Minibinder design against a DUF4188 domain-containing protein

Target sequence: MSSIIPQRMTAEIDGDFVVFLIGMRINKWWLPHKWVPVSRAMFRMLKELENSASDDTGFLGVERAGSVFIQYWRSFDHLETYARAGDHEHWPAWARFNALLGKTRGDVGIWHETYLVKAGSYENVYSGMPPFGLGKAMEPQGGLVPATGSREAARDRLRSQ

Starting minibinder sequence: GFKFSFRSDQYDFMEKIFDLIEELYNDEMDVEDFIEEFLELLKEFFGDDHEEFEEAFYELMGDGDDDDDDDDDKKDEKKKVIPAVLLLLQLFMD

Predicted structure:
Amino acid sequence: MSSIIPQRMTAEIDGDFVVFLIGMRINKWWLPHKWVPVSRAMFRMLKELENSASDDTGFLGVERAGSVFIQYWRSFDHLETYARAGDHEHWPAWARFNALLGKTRGDVGIWHETYLVKAGSYENVYSGMPPFGLGKAMEPQGGLVPATGSREAARDRLRSQ
Amino acid sequence: GFKFSFRSDQYDFMEKIFDLIEELYNDEMDVEDFIEEFLELLKEFFGDDHEEFEEAFYELMGDGDDDDDDDDDKKDEKKKVIPAVLLLLQLFMD
């Protein structure tokens, strides 16, 4: 595990970005032939993305919080391009995933929420954390830096857009 | 820096978990062998913390409180094992 950073940290992101929340729910755990392929496909897509160069895909990072994957993307166009791109020569990634879901007939649930974040329209503070979330996703662009000493500075950034 | 959240062993761990579940469901592995393999995977992935996860796994299965003299419960162990794995690893049941 990464060492924790005891200081109060923040990260500033140049430009717009996207937060994509996606989760699944196993509604019938006793039918693994239905949910195992869906779960496996989800983890395989994430493995592919984490091994890719972010300049190519626009994928910036992911955190898992239980049944939810929190993904950070450079833009909605990058997210949509990956969702429509085929990981195999026959099917786009999302089409394959949706076909697997259709075969479960509701025995596996899926949901997602997409948030477009304009430049400056966020705040982040991390104390006693390892590199995490948006701060970790931005590590190639300079990453985490000590936060300002005033709580007003973080709030003022959001209010002064 | 250390590549903690992007380790290939995290994804390899999940692949192996899915393989074990399929083998159990397809009757290619009995429950005792499944538990043995699953505990080995916990040891490989969690290292020094593995005993804490193993103890939690057995608590999720509910096997700790009774003398189990009833052999008829062997067929029901699949019904306990899969949910315990899913709950322990926080895989899509919450």
């Amino acid at each position: 595990m990464s060492s924790i950073i005891p200081q109060r940290m923040t990260a500033e992101i140049d430009g717009d970005f996207v937060v994509f929340l996606i989760g699944m729910r196993i509604n019938k755990w006793w039918l693994p032939h239905k949910w195992v392929p869906v779960s496996r496909a989800m983890f395989r897509m994430l493995k592919e993305l984490e091994n890719s160069a972010s300049d190519d895909t626009g994928f910036l990072g992911v955190e898992r919080a239980g049944s939810v994957f929190i993904q950070y993307w450079r833009s909605f166009d990058h997210l949509e391009t990956y969702a429509r791109a085929g990981d195999h020569e026959h099917w786009p990634a999302w089409a394959r995933f949706n076909a697997l879901l259709g075969k479960t007939r509701g025995d596996v649930g899926i949901w997602h929420e997409t948030y477009l974040v304009k430049a400056g329209s966020y705040e982040n503070v991390y104390s006693g954390m390892p590199p995490f979330g948006l701060g970790k996703a931005m590590e190639p662009q300079g990453g985490l830096v000590p936060a300002t000493g005033s709580r007003e500075a973080a709030r003022d950034r959001l209010r002064s857009q | 820096g250390f590549k903690f959240s992007f380790r290939s062993d995290q994804y390899d761990f999940m692949e192996k978990i899915f393989d074990l579940i399929e083998e159990l469901y397809n009757d290619e592995m009995d429950v005792e062998d499944f538990i043995e393999e699953f505990l080995e995977l916990l040891k490989e992935f969690f290292g020094d913390d593995h005993e804490e996860f193993e103890e939690a796994f057995y608590e999720l299965m509910g096997d700790g409180d009774d003398d189990d003299d009833d052999d008829d419960d062997k067929k029901d162990e699949k019904k306990k094992v899969i949910p315990a794995v899913l709950l322990l690893l926080q895989l899509f049941m919450d």

All structures and effects described here are computed predictions of the interface, not measurements.

Trial 1. With p.Tyr11Phe + p.Ile82Pro, predicted binding is much weaker than for the starting design. Tyr11, in the binder's first helix, rests against the target's Phe43, Leu46, Lys47 and Glu50 and hydrogen-bonds to Glu50. Phenylalanine keeps the ring but lacks the hydroxyl, and contact with Glu50 disappears. In the binder's fourth helix, Pro82 loses the contact that isoleucine makes with the target's Trp29, as do the nearby Lys79 and Pro83, and the pose shifts. A missing hydrogen bond and a helix disturbed by proline are both plausible causes. Neither mutation is kept.

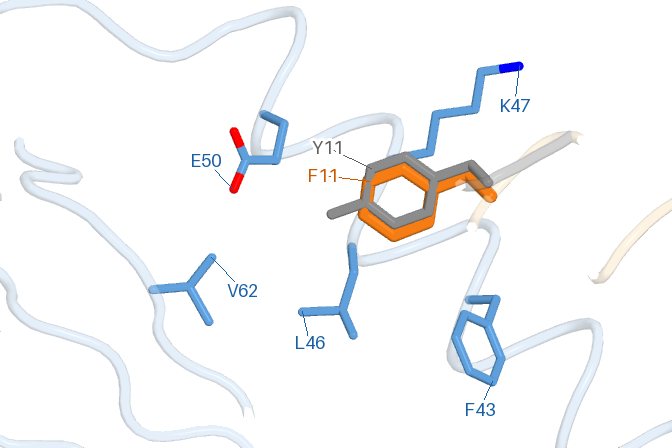
The binder's p.Tyr11Phe beside the target's Phe43, Leu46, Lys47 and Glu50, with the old side chain gray, the new one orange and target residues blue. Dashes in these pictures mark polar contacts in a single prediction; the discussion ignores those that don't recur across predictions.

Trial 2. The pair p.Tyr11Lys + p.Gln90Arg ranks far worse than the starting design and is dropped. No reliable pose emerges, so only the original contacts can be read. Lys11 removes the ring that covers the target's Phe43 and Leu46 and may bring a positive charge near its Lys47. Gln90, in the binder's C-terminal loop, makes a backbone hydrogen bond with the target's Arg64, so arginine there could also set like charges side by side.

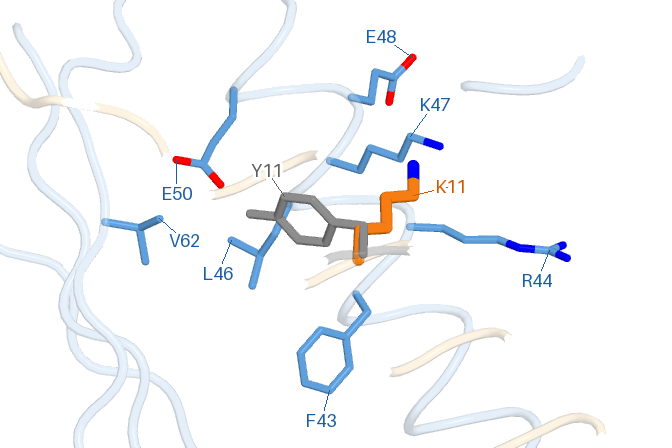
The p.Tyr11Lys variant laid onto the earlier pose, near the target's Phe43, Leu46, Lys47 and Glu50.

Trial 3. For p.Pro83Leu + p.Leu91Glu, the predicted effect is about neutral, and the starting design remains the current lead. Leu83 touches the target's Trp29 just as proline does. In the binder's C-terminal loop, Glu91 gives up leucine's hydrophobic contact with the target's Phe43. The pose shifts: the binder's Lys79 reaches Trp30 and its Ile82 moves from Trp29 to Pro32, while its Leu86 leaves Ile26 and its Leu89 leaves Arg64. Gains and losses may cancel, or these contacts may matter little.

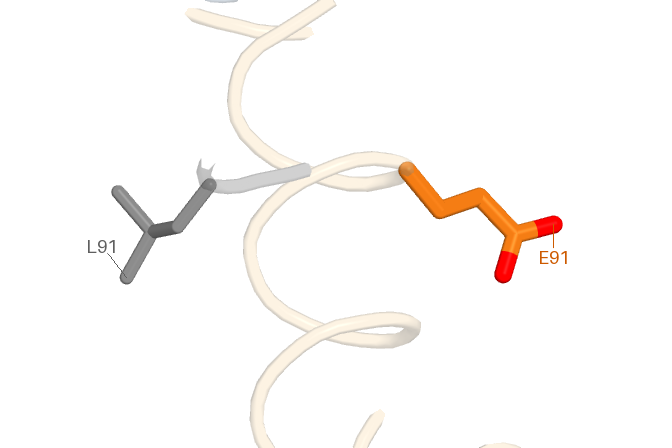
The binder's p.Leu91Glu, with the old binder laid onto the new pose and no target residue close enough to draw.

Trial 4. The predicted effect of p.Phe6Leu + p.Pro83Lys is positive, and this design becomes the current lead. Neither residue at binder position 6, in the N-terminal loop, has a steady target contact here. Lys83 stays against the target's Trp29, where its long aliphatic stem suits an indole ring. The binder's Lys79 adds a contact with Trp30, and its Ile82 trades Trp29 for Trp35. Removing proline may let the fourth helix settle against these tryptophans, but Leu83 brings no net gain in trial 3, and the credit cannot be assigned to either mutation.

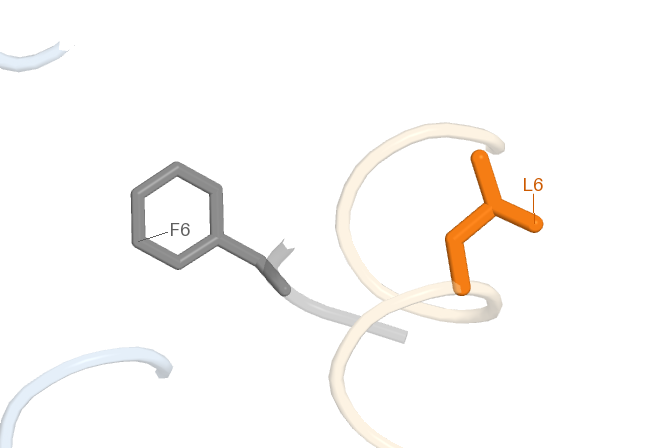
The binder's p.Phe6Leu, with the old binder laid onto the new pose and no target residue within drawing range.

Trial 5. Adding p.Ser8Asn + p.Asp68Ala leaves predicted binding essentially unchanged, and neither is carried forward. Both are binder loop positions with no steady target contact beforehand, and Ala68 still has none. The longer amide side chain of Asn8 forms a hydrogen bond with the target's Asn51. Such a bond at the edge of an interface may do little more than replace one with water.

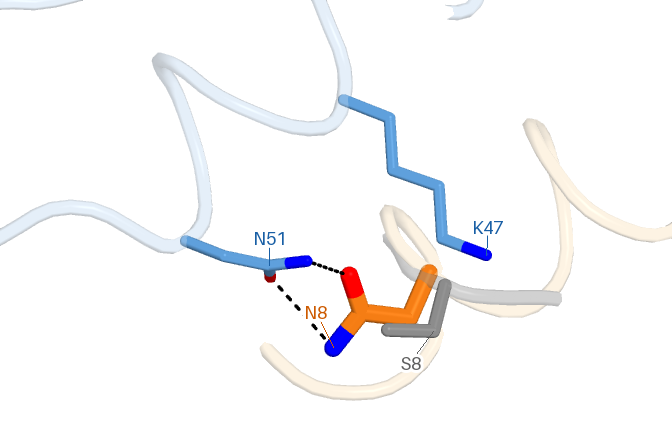
The binder's p.Ser8Asn with the target's Lys47 and Asn51.

Trial 6. The variant p.Arg7Phe + p.Phe18Asp is a far poorer predicted binder than the current lead and is discarded. Its placement on the target is too uncertain to give new contacts. In the current lead, the loop residue Arg7 has no steady partner, whereas Phe18 in the first helix lies across the target's Val36, Ser39, Arg40 and Phe43. Replacing that ring with a short, charged side chain is the likelier cause, since it removes packing and puts a carboxylate by hydrophobic residues. An effect of Phe7 cannot be excluded.

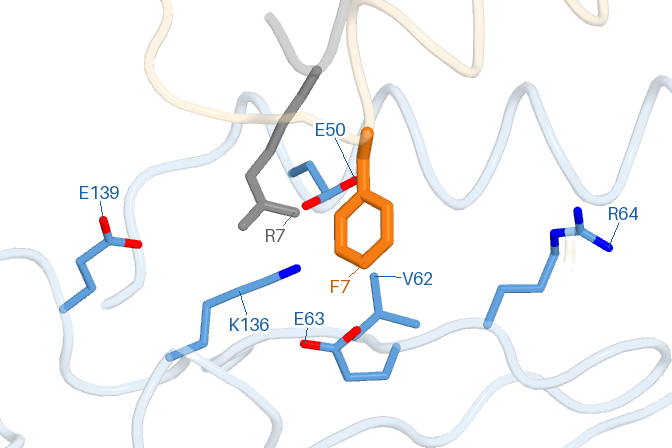
The p.Arg7Phe variant laid onto the earlier pose, near the target's Glu50, Val62, Glu63 and Arg64.

Trial 7. With p.Gly1Ser + p.Ser8Asn, the design ranks level with the current lead, which stays in place. The binder's first residue makes no steady target contact as either glycine or serine. Asn8 again hydrogen-bonds to the target's Asn51. The same result alongside a different second mutation supports the inference that this bond adds little.

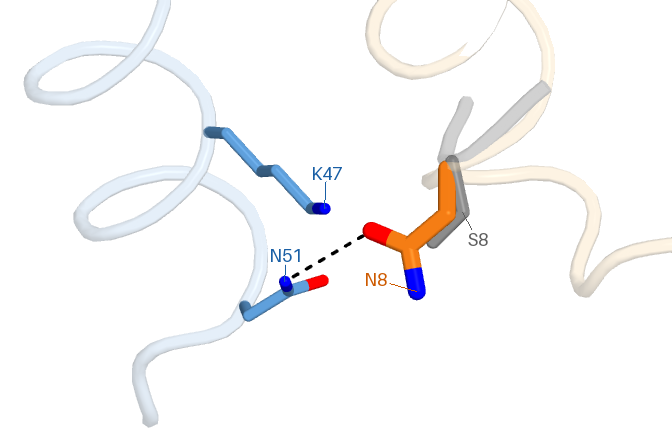
The binder's p.Ser8Asn next to Asn51 and Lys47 of the target.

Trial 8. The combination p.Ile82Met + p.Asp94Tyr is inferior by the score and is not retained. Met82 keeps isoleucine's contact with the target's Trp35 and also reaches Pro32. At the binder's C-terminus, Asp94 only grazes the target's Arg25, and Tyr94 only grazes Arg64. The pose shifts, separating the binder's Leu86 from Ile26 and breaking the backbone hydrogen bonds of its Leu89 and Gln90 with Arg64. The extra local packing seems not to repay this looser fit, which either mutation could cause.

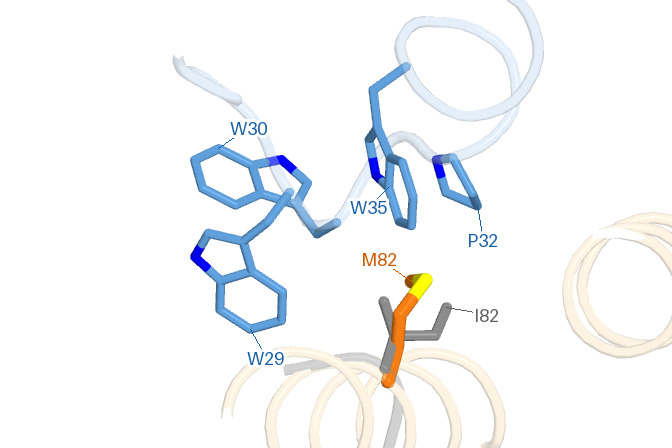
The binder's p.Ile82Met among the target's Trp29, Trp30, Pro32 and Trp35.

Trial 9. For p.Phe18Tyr + p.Glu22Ala, the predicted effect is strongly negative, so the current lead stands. Tyr18 keeps phenylalanine's packing partners and adds a hydrogen bond to the target's Ser39. One helical turn along, Ala22 loses both glutamate's salt bridge with the target's Arg40 and its contact with Val36. In the shifted pose, the binder's Glu15 no longer packs against Arg40, and its Ile82 and Leu89 lose contacts with Trp35 and Arg64. The missing charge pair is a plausible cause, though the added hydroxyl may also fit poorly.

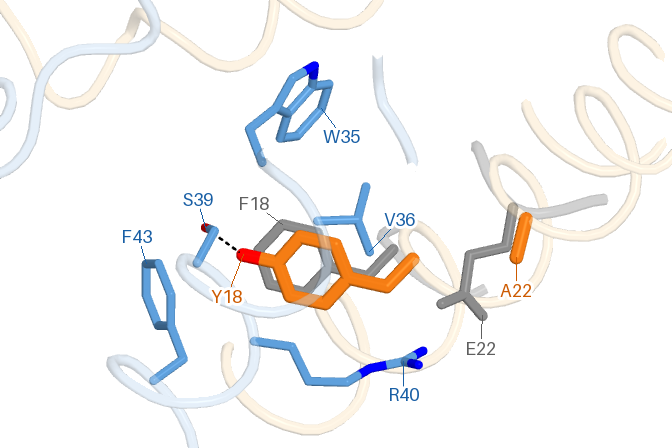
The binder's p.Phe18Tyr + p.Glu22Ala facing the target's Trp35, Val36, Ser39, Arg40 and Phe43.

Trial 10. The pair p.Arg7Asn + p.Asp33Glu makes no appreciable difference to predicted binding and is left out. Asn7 brushes the target's Glu50, where arginine has no steady contact. Position 33, in the binder's second helix, keeps its negative charge and makes no lasting target contact with either side chain. Both positions appear peripheral to binding.

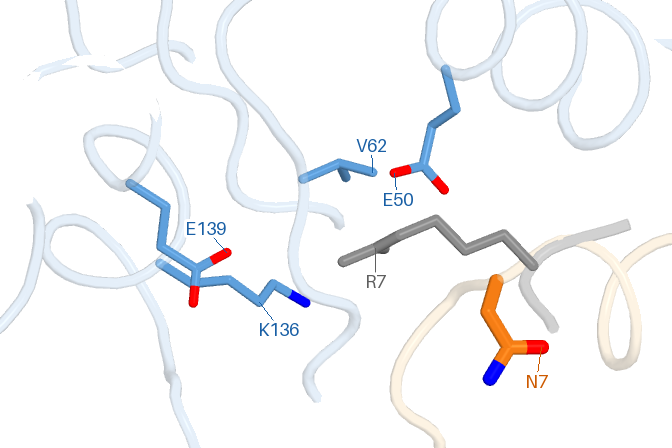
The binder's p.Arg7Asn near the target's Glu50, Val62, Lys136 and Glu139.

Trial 11. Predicted binding is weaker with p.Asp19Glu + p.Lys79Arg, and both are dropped. Each preserves its charge and its partners: Glu19 forms a salt bridge with the target's Arg40, and Arg79 lies against its Trp29 and Trp30. Elsewhere, the binder's Glu15 loses packing on Arg40, and its Phe18 loses Val36 while its Tyr25 gains that contact. The larger side chains may nudge the first helix out of its preferred fit, but their own contacts do not explain the decline.

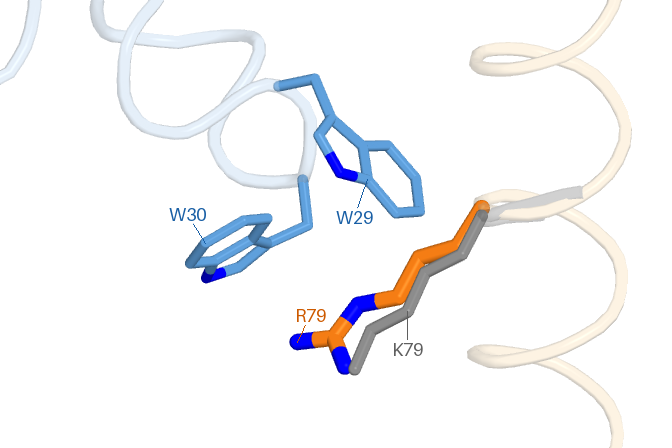
The binder's p.Lys79Arg against the target's Trp29 and Trp30.

Trial 12. The variant p.Tyr25Phe + p.Asp94His ranks about the same as the current lead and does not replace it. Phe25, in the binder's first helix, covers the target's Pro32 and His33 as tyrosine does, suggesting that the hydroxyl contributes little. His94 sits more fully against the target's Arg25 than aspartate, while the binder's Ile21 loses a contact with Val36.

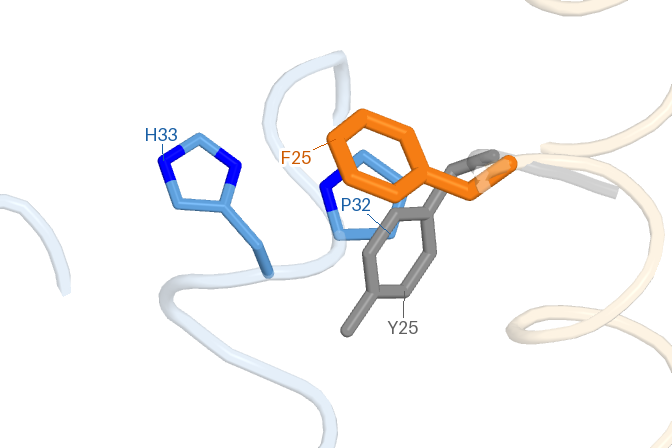
The binder's p.Tyr25Phe beside the target's Pro32 and His33.

Trial 13. With p.Glu15Asp + p.Lys83Met, the design is a poorer predicted binder and is set aside. Asp15 retains the salt bridges with the target's Arg40 and Arg44, but this shorter residue exchanges packing on Arg40 for a backbone hydrogen bond. Met83 still touches the target's Trp29, without the positive charge that can interact favorably with an aromatic ring. Either loss could account for the result, which comes despite a new hydrogen bond from the binder's Tyr25 to the target's His33.

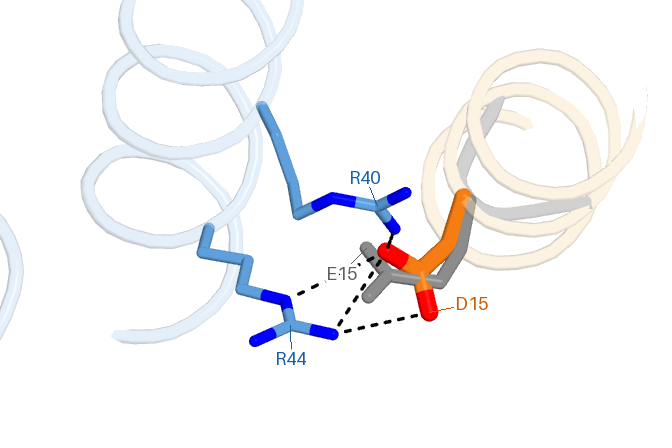
The binder's p.Glu15Asp with the target's Arg40 and Arg44.

Trial 14. The predicted effect of p.Phe18Tyr + p.Leu89Asn is negative, and the current lead is unchanged. Tyr18 keeps its packing, again hydrogen-bonds to the target's Ser39 and adds a backbone hydrogen bond with Arg40. In the binder's fourth helix, Asn89 replaces leucine's backbone bond with the target's Arg64 by another hydrogen bond to that residue. The binder's Gln90 loses Arg64 and its Ile21 and Ile82 leave Trp35, although its Leu86 gains Trp29 and its Met93 gains Arg64. Both Tyr18 variants thus fall behind and lose packing on Trp35, hinting that the hydroxyl is awkward here, though it is never tested alone.

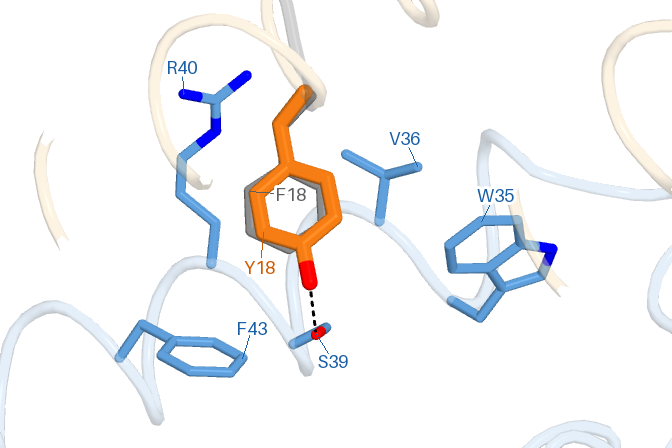
The binder's p.Phe18Tyr among the target's Trp35, Val36, Ser39, Arg40 and Phe43.

Trial 15. The pair p.Gln10Met + p.Tyr25His is superior by the score and becomes the current lead. Gln10, in the binder's first helix, has no steady target contact, whereas Met10 joins the hydrophobic side chains around the target's Phe43. His25 keeps a ring against the target's Pro32 and turns the packing contact with His33 into a hydrogen bond. The binder's Phe4 gains Arg64 and its Phe18 gains Trp35, while its Ile21 and Ile82 lose Val36 and Trp35, respectively. Fuller cover of Phe43 and the polar bond may both help, but their shares cannot be separated.

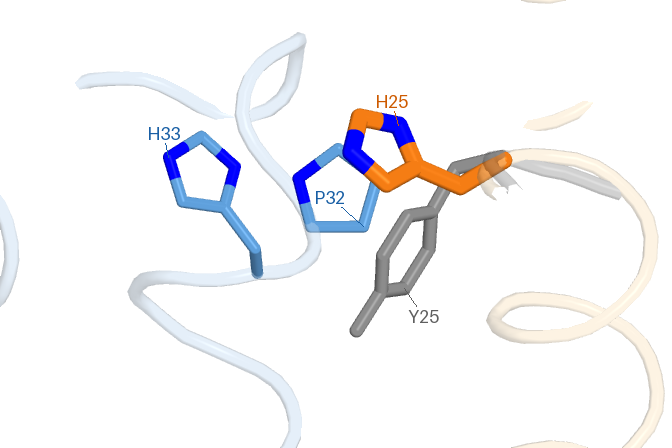
The binder's p.Tyr25His beside the target's Pro32 and His33.

The best design overall carries p.Phe6Leu + p.Gln10Met + p.Tyr25His + p.Pro83Lys. It ranks better than the starting design and has a confidently predicted interface, in which the binder's Leu6 now lies against the target's Val62, Glu63 and Arg64.

Final sequence: GFKFSLRSDMYDFMEKIFDLIEELHNDEMDVEDFIEEFLELLKEFFGDDHEEFEEAFYELMGDGDDDDDDDDDKKDEKKKVIKAVLLLLQLFMD

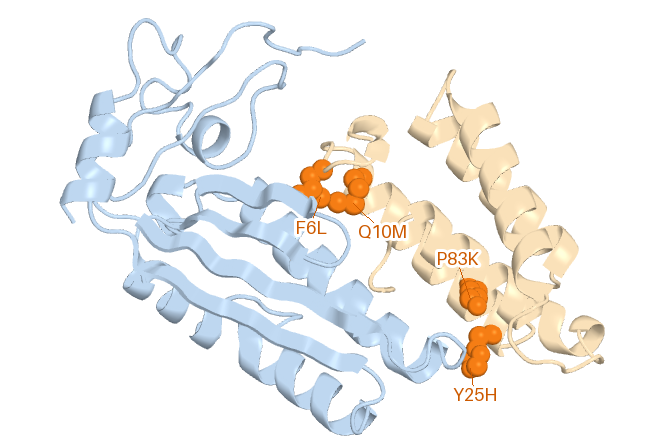
The whole final complex, with the target pale blue, the binder pale orange and side chains that differ from the start as orange spheres.

The predictions favor a binder that surrounds the target's Phe43 with nonpolar side chains, here Met10, Tyr11, Met14, Phe18, Leu91 and Phe92. Aromatic rings at binder positions 11 and 18 appear especially important, with a hydroxyl at 11 to reach Glu50 and preferably none at 18. Acidic binder residues answer the target's positive charges: Asp12 pairs with Lys47, Glu15 with Arg40 and Arg44, and Asp19 and Glu22 with Arg40.

Around the target's Trp29, Trp30, Pro32 and Trp35, the favored design places long or hydrophobic side chains (Ile21, Lys79, Lys83 and Leu86), with His25 offering a hydrogen bond to His33. Near the binder's C-terminus, Leu89 and Gln90 make backbone hydrogen bonds with Arg64. Phe92, never varied, pairs its backbone with the target's strand at Ile26 and packs against Met24 and Phe69.

Since every trial changes residues in pairs, the cautions are inferences. The predictions argue against charged residues at binder positions 11 and 18, proline at 82, and shortening or removing the glutamates at 15 and 22. An extra peripheral hydrogen bond, or a new contact that comes with lost packing elsewhere, is not expected to strengthen binding.